Scientist: The target is the molybdenum cofactor biosynthesis protein MoaE from Chloroflexota: MVEVTQDPITPDLIIDRVRGESSNGATVSFIGSLRGYSADGRRLRFAECEENQQAAEKLLREVGDEVRARWSLEDVAICHRVGRIEVGDVIMVVAIAAPHRQEAFEACQYAVDRAKENILIREVL

The starting design is a 67-residue minibinder: RDVWDDYIYVYVDDYVFKYFDGVYTVYLRDDGNYSYYYIEGDPAKDDTITLYYLKDGKAYEETLPLR

Folding the sequences together gives this model.
Amino acid sequence: MVEVTQDPITPDLIIDRVRGESSNGATVSFIGSLRGYSADGRRLRFAECEENQQAAEKLLREVGDEVRARWSLEDVAICHRVGRIEVGDVIMVVAIAAPHRQEAFEACQYAVDRAKENILIREVL
Amino acid sequence: RDVWDDYIYVYVDDYVFKYFDGVYTVYLRDDGNYSYYYIEGDPAKDDTITLYYLKDGKAYEETLPLR
């Protein structure tokens, strides 16, 4: 499942879809939220993800397909926010269920890295 | 440059392992009582970890095998 939304994300709803639909032995999830400070210590007012929603959906579907193929996994969920993101809001959730935790960890790290490298967040100070 | 706070949650049996800022903690998901637990080990790499937790104000230590 891939979702891209301008609305606030509730991580438990995303994670529970993967866990509730699978009898796999382990689930790993990543939750990324917006920190209130830039790397140089200045206070953020908010962040903006200006990515086109359909382009982000296409990228994240490709990431999901790669995860399913490379790790032979079916239970993958990726949800990413676009538009204005307030401090403390969730930017992205990745949830992966697998027979063993190692596969879930590896696949989750891959998905997060791919998304962060290709969907950029702009700081507004 | 990264303005993300990254949280990783690992769900195994009734345990939830939370990773943030280099530290793993553990929760009992189905107990209904929230006790913050600390661990020794790495749930991504190690075959066992050690759990340190409080229950009813008393400290406990438990070894948890991960498969």
């Amino acid at each position: 499942m891939v979702e891209v939304t301008q609305d606030p994300i509730t991580p438990d709803l995303i994670i529970d879809r993967v866990r509730g639909e699978s009898s796999n032995g382990a689930t790993v999830s990543f939750i990324g939220s917006l920190r209130g400070y830039s790397a140089d210590g200045r206070r953020l007012r908010f962040a903006e993800c200006e990515e086109n929603q359909q382009a982000a959906e296409k990228l994240l579907r490709e990431v999901g397909d790669e995860v399913r193929a490379r790790w032979s996994l079916e239970d993958v969920a990726i949800c990413h926010r676009v538009g204005r993101i307030e401090v403390g809001d969730v930017i992205m959730v990745v949830a992966i269920a697998a027979p063993h935790r190692q596969e879930a960890f590896e696949a989750c790290q891959y998905a997060v890295d791919r998304a962060k490298e290709n969907i950029l967040i702009r700081e507004v100070l | 440059r990264d303005v993300w706070d990254d949280y990783i949650y690992v769900y195994v049996d009734d345990y939830v392992f939370k990773y943030f800022d280099g530290v793993y903690t553990v929760y009992l998901r189905d107990d209904g009582n929230y006790s913050y637990y600390y661990i020794e080990g790495d749930p991504a790499k190690d075959d066992t970890i050690t759990l340190y937790y409080l229950k009813d104000g008393k400290a406990y230590e438990e070894t948890l095998p991960l498969r």

Where does it sit?

Colleague: Its first strand pairs with the target strand running from T27 to S33. Binder D2, D5 and D6 form salt bridges with target R35 or K116, while binder loops meet target R101 and F105 on a helix. All structures here are modeled, and the effects on binding are estimates that no experiment has tested. Each trial edits the best binder so far, the template.

Scientist: What does Y11->T/K45->Q/D46->W do?

Colleague: It is predicted to be damaging, and no reliable pose emerges. In the template, Y11 lies against target I15, R19 and T27. Threonine probably covers less of that surface, though either loop edit could also contribute.

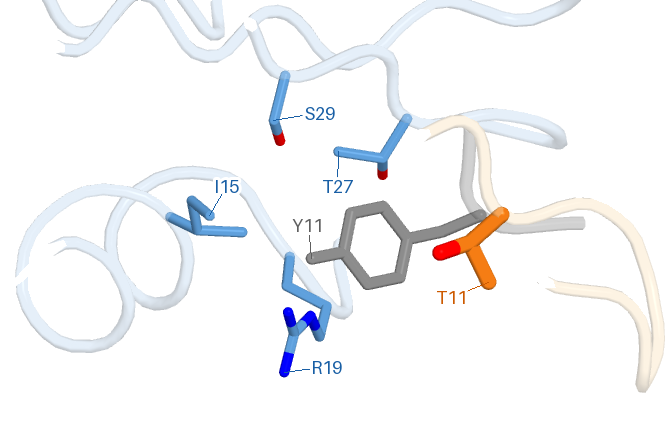
Y11->T with target I15, R19, T27 and S29, the old side chain gray, the new one orange and target residues blue. Dashes in these pictures mark polar contacts in a single prediction; some don't hold up in repeat predictions, and the text doesn't count them.

Scientist: And R67->N?

Colleague: The predicted effect is positive, so this becomes the template. The terminal arginine only grazes target H100 and R101, whereas asparagine's backbone hydrogen-bonds to R101. Binder I8 also gains contact with target F105. Removing a positive charge near an arginine plausibly helps.

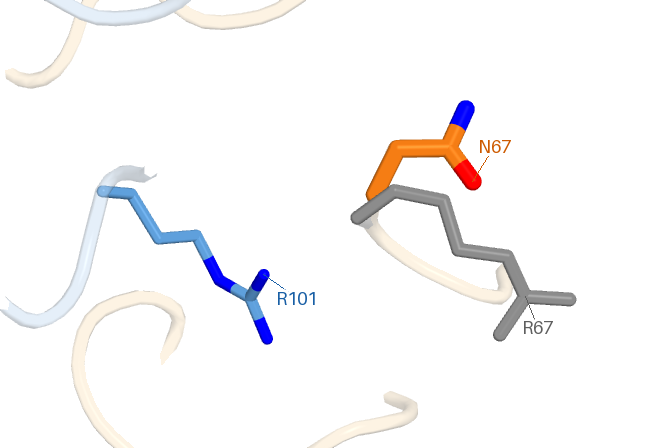
R67->N with target R101.

Scientist: What about Y9->F/D46->N?

Colleague: That is predicted to be neutral, and the template stays. Phenylalanine still rests on target I31, suggesting the hydroxyl is dispensable. Binder position 46 keeps its backbone bond to target R101, which gains a salt bridge from binder D47.

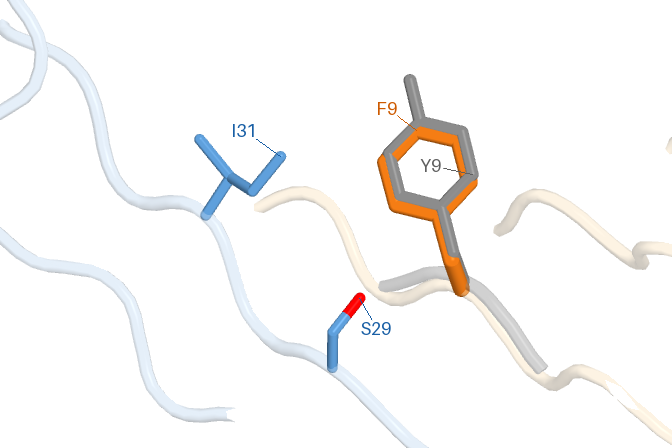
Y9->F with target S29 and I31.

Scientist: How does I8->E/Y11->D/L66->D fare?

Colleague: It is predicted to be strongly deleterious, with no dependable placement. The old side chains lie against target F105, the I15 patch and R101, respectively. Carboxylates are costly to strip of water and probably substitute poorly for that packing, even near arginines.

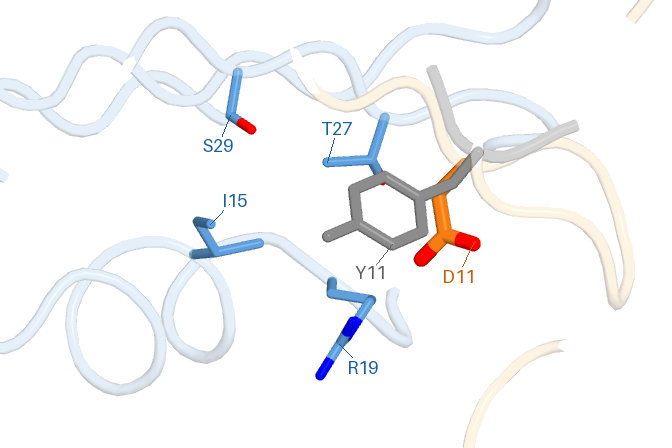
Y11->D with target I15, R19, T27 and S29.

Scientist: And Y24->F/R29->S/L66->M?

Colleague: This variant is predicted to bind far worse, and its pose is uncertain. Serine removes a positive charge near target R19, while methionine replaces a leucine resting on target R101. Binder Y24 only skims target F105. Those contacts don't explain so large a loss.

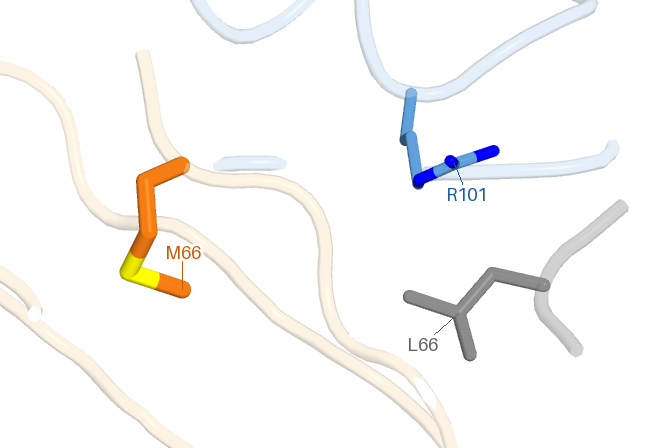
L66->M with target R101, the variant overlaid on the template's pose.

Scientist: What happens with V3->T/W4->M/N67->S?

Colleague: The predicted effect is negative. Threonine loses valine's contacts with target L34 and L44, methionine loses tryptophan's with target K116 and I121, and serine lacks the backbone bond to target R101. Any of these losses could matter.

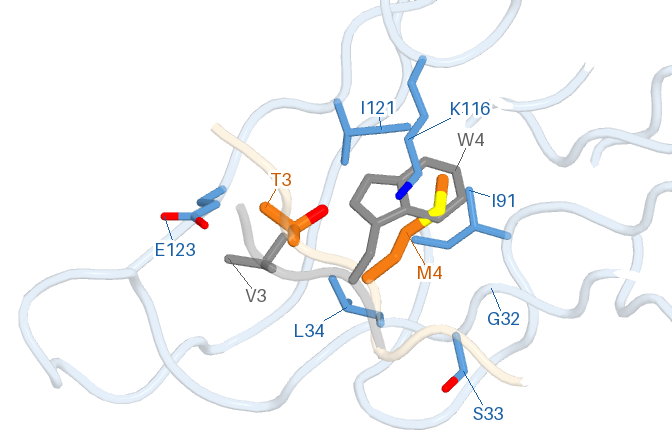
W4->M and V3->T with target residues including L34, I91, K116 and I121.

Scientist: And D31->N/N67->R?

Colleague: It is predicted to be tolerated, leaving the template unchanged. Binder position 31 has no lasting target contact, and restoring arginine loses the backbone bond to target R101. Either the edits offset each other or that bond matters little here.

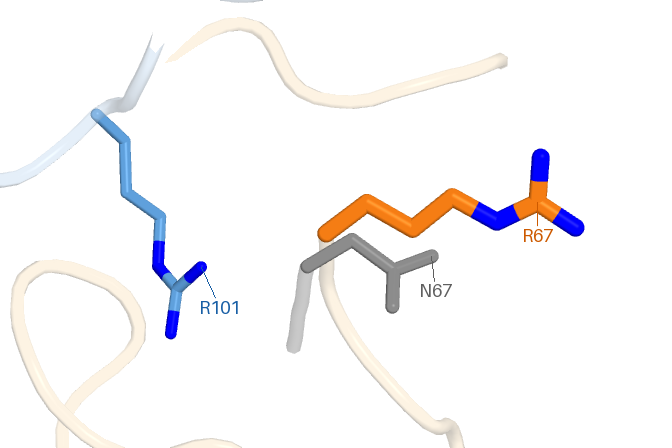
N67->R with target R101.

Scientist: What of D2->L/D5->L?

Colleague: The pair is predicted to destabilize the complex greatly, leaving no trustworthy pose. Binder D2 and D5 form salt bridges with target K116 and R35, respectively. Leucine can make neither, which suggests this basic patch favors acidic partners.

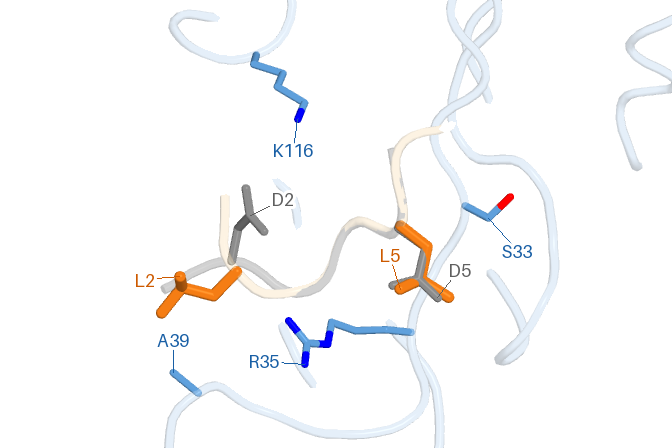
D5->L and D2->L with target S33, R35, A39 and K116.

Scientist: How about W4->Y/D6->E/Y7->T?

Colleague: These strand edits are predicted to be advantageous and are carried forward. Tyrosine touches less than tryptophan but retains target G32, I91 and K116. Glutamate keeps the salt bridge to target K116, and threonine keeps backbone pairing with target I31 while losing the packing there. Elsewhere, binder A44 gains a backbone bond to target R101, and binder R29 no longer sits close to target R19. No single edit can take the credit.

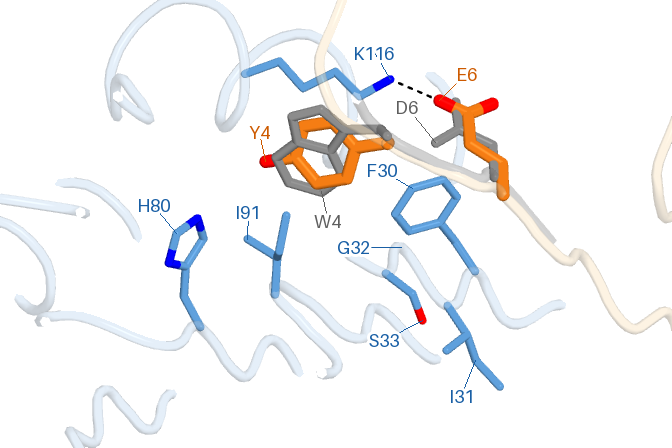
W4->Y and D6->E with target residues including F30, G32, I91 and K116.

Scientist: And R1->E/D2->T/Y4->N?

Colleague: That is predicted to be severely damaging, and the binder cannot be placed reliably. Threonine cannot replace the salt bridge to target K116, and asparagine is probably too small and polar to cover target G32 and I91. Binder R1 has little contact to lose.

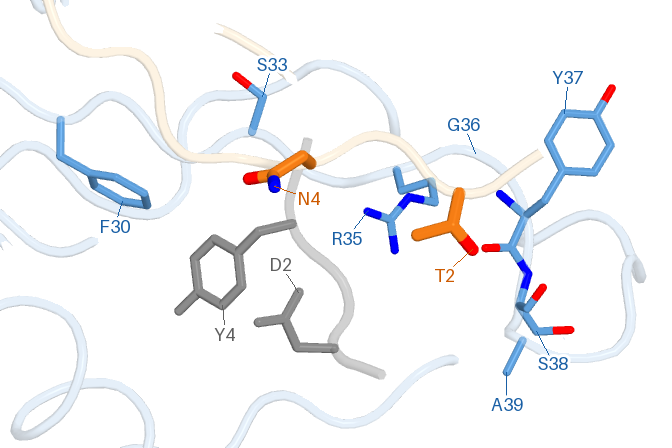
Y4->N and D2->T overlaid on the template's pose, with target residues including F30, S33 and R35.

Scientist: What does D5->N/Y11->L/K45->R give?

Colleague: It is predicted to bind worse. Asparagine preserves strand pairing but loses the salt bridge to target R35, and leucine no longer reaches target I15. The new arginine meets target F105, apparently without making up the difference.

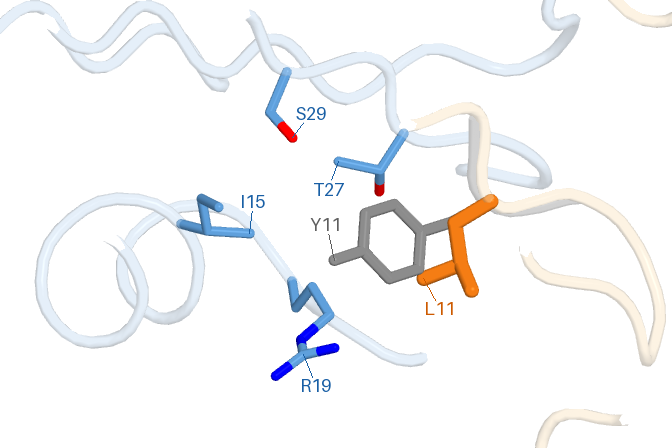
Y11->L with target I15, R19, T27 and S29.

Scientist: And Y24->A/P43->F/D46->L?

Colleague: The predicted effect is strongly negative. Both loop positions keep their backbone bonds to target R101, and phenylalanine adds packing against target R101 and F105. Binder R29 approaches target R19 again, but the contacts explain little. Removing the ring at binder position 24 might weaken the binder's own fold.

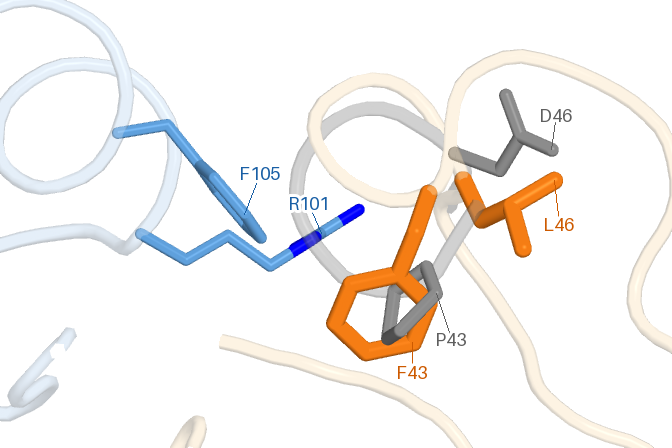
P43->F and D46->L with target R101 and F105.

Scientist: What about P43->N alone?

Colleague: It is predicted to be highly deleterious, with no convincing pose. Proline bonds to target R101 through its backbone, as asparagine could in principle. The cause may therefore be a change in loop shape.

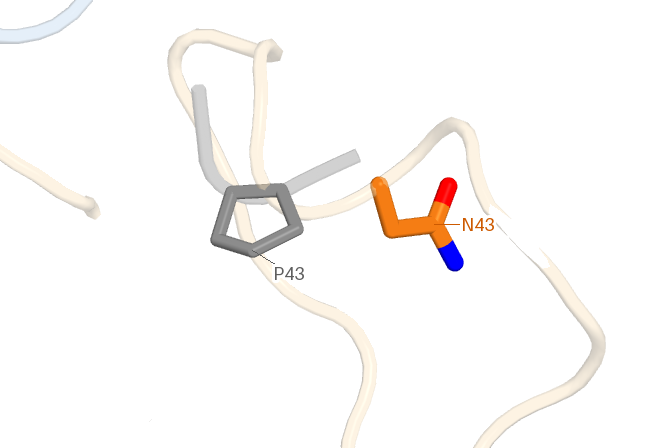
P43->N overlaid on the template's pose, with no target residue near enough to draw.

Scientist: And V3->P/Y24->W?

Colleague: This pair is predicted to stabilize the complex and joins the template. Proline gives up target L34 but keeps I121, E123 and the backbone bond to R35, perhaps while stiffening the approach to the strand. Tryptophan makes no steady contact with the target here. Binder V10 gains packing against target R101, and binder K45 a backbone bond to target Q102.

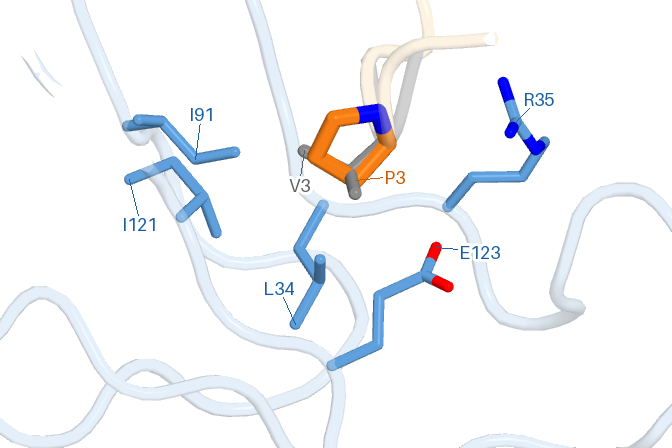
V3->P with target L34, R35, I91, I121 and E123.

Scientist: How does P3->V/F20->K/P43->V do?

Colleague: It is predicted to be deleterious. Binder V3 regains target L34, V43 keeps the backbone bond to target R101, and position 20 stays off the interface. Binder I8, V10 and K45 lose contacts, although others appear. Losing proline's rigidity or disturbing the fold with lysine could be responsible.

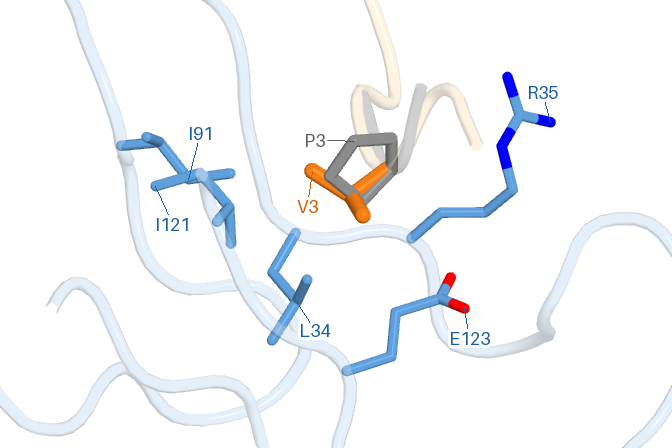
P3->V with target L34, R35, I91, I121 and E123.

Scientist: And D13->L/D14->G/P43->V?

Colleague: That combination is predicted to be beneficial and becomes the template. Binder positions 13 and 14 have little or no target contact before or after, and V43 retains its backbone bond. Binder N67 gains a hydrogen bond to target R101, while binder V10 and V12 lose contact with it, so the gain has no clear explanation. Since P43->V also appears in the previous trial, the accompanying edits probably make the difference.

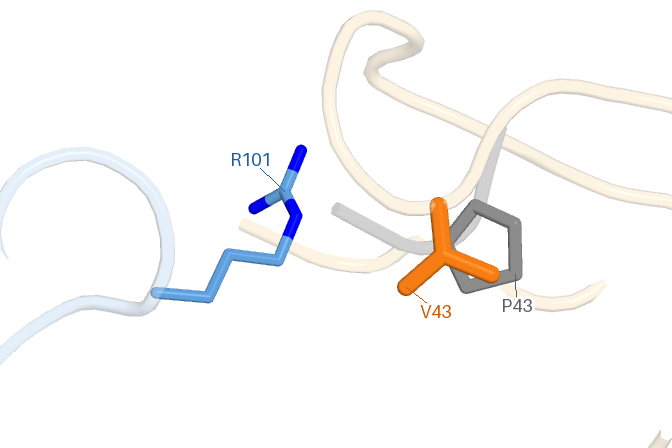
P43->V with target R101.

Scientist: What follows from I8->L/V12->L/Y60->V?

Colleague: It is predicted to bind better, and all three edits are kept. Binder L8 reaches target F30, and L12 adds target R101 to its contact with A26. Binder Y9 gains a backbone bond to target S29, while binder position 60 remains off the interface. Closer packing along the strand may help.

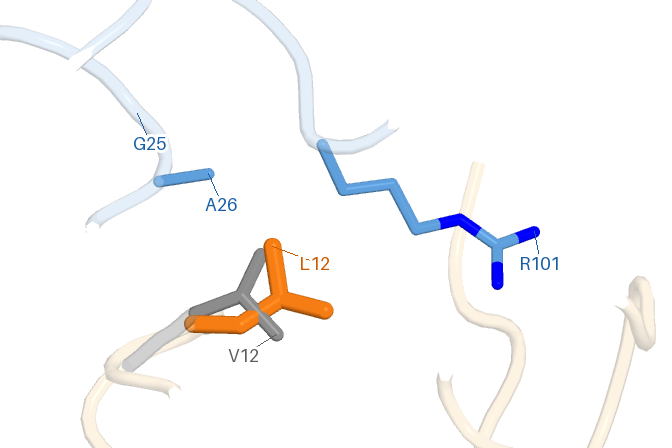
V12->L with target G25, A26 and R101.

Scientist: And L8->I by itself?

Colleague: The reversal is predicted to be neutral, so the template keeps leucine. Isoleucine loses target F30 and only brushes V28, S29 and F105. The preceding gain therefore probably owes more to V12->L or Y60->V.

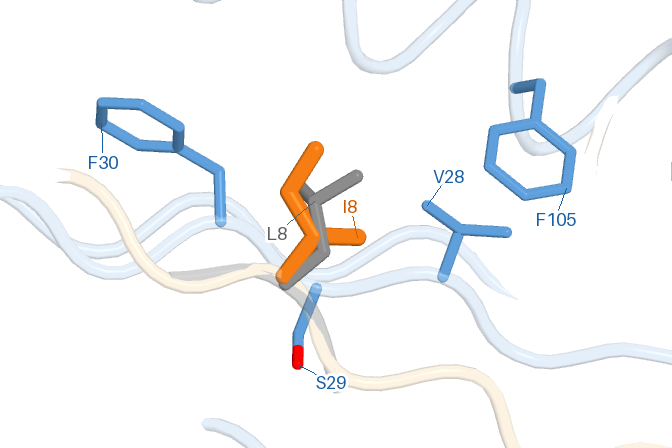
L8->I with target V28, S29, F30 and F105.

Scientist: What about L8->I/I49->V/P65->N?

Colleague: The predicted effect is negative, and the template stands. Isoleucine again loses target F30, but that alone is tolerated. Binder positions 49 and 65 lie in strands without lasting target contact, so their edits may act through the fold.

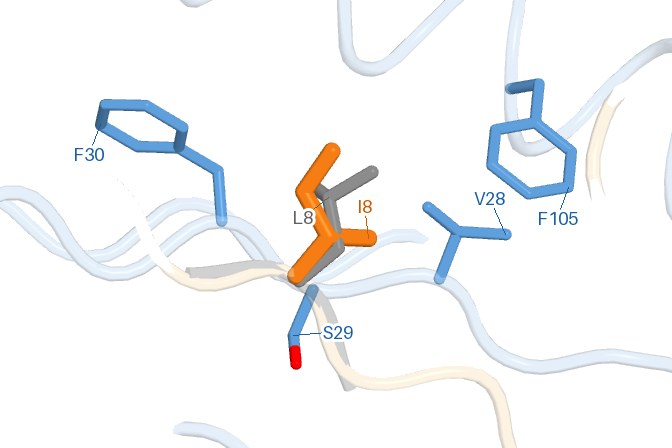
L8->I beside target V28, S29, F30 and F105.

Scientist: Which design is best overall?

Colleague: The template produced by I8->L/V12->L/Y60->V, which is predicted to bind far better than the start and has a confidently modeled interface. It also carries R67->N, W4->Y/D6->E/Y7->T, V3->P/Y24->W and D13->L/D14->G/P43->V.

Its sequence is: RDPYDETLYVYLLGYVFKYFDGVWTVYLRDDGNYSYYYIEGDVAKDDTITLYYLKDGKAVEETLPLN

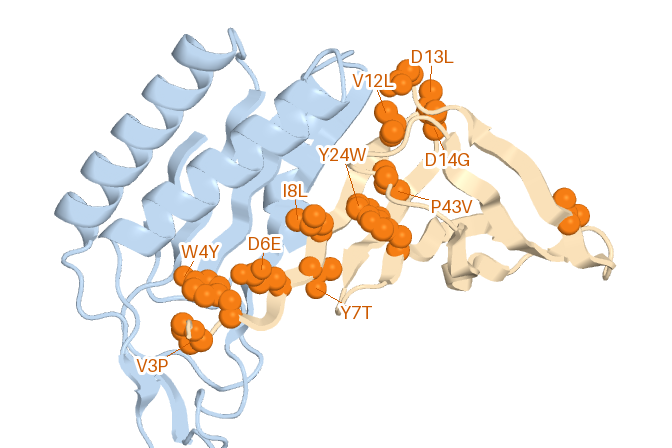
The final complex, with the target pale blue, the binder pale orange and side chains that differ from the start as orange spheres.

Scientist: So what does this target want from a binder?

Colleague: The predictions favor a strand whose positions 5, 7, 9 and 11 pair through the backbone with target S33, I31, S29 and T27. Acidic side chains at binder positions 2, 5 and 6 suit target R35 and K116. Aromatics are favored at binder position 4, over target G32 and I91, and at 11, reaching target I15. The best binder also has proline at 3 and leucine at 12, while 8 accepts leucine or isoleucine and 9 appears to accept tyrosine or phenylalanine.

Around target R101 and F105, the predictions favor loop backbone bonds and nonpolar packing, with proline or valine at binder position 43 and asparagine at 67. They disfavor asparagine at 43 and combinations that remove the acids at 2 and 5, replace the rings at 4 or 11 with nonaromatic side chains, or put carboxylates at packing positions. Most of these preferences come from grouped edits, so individual contributions remain inferences.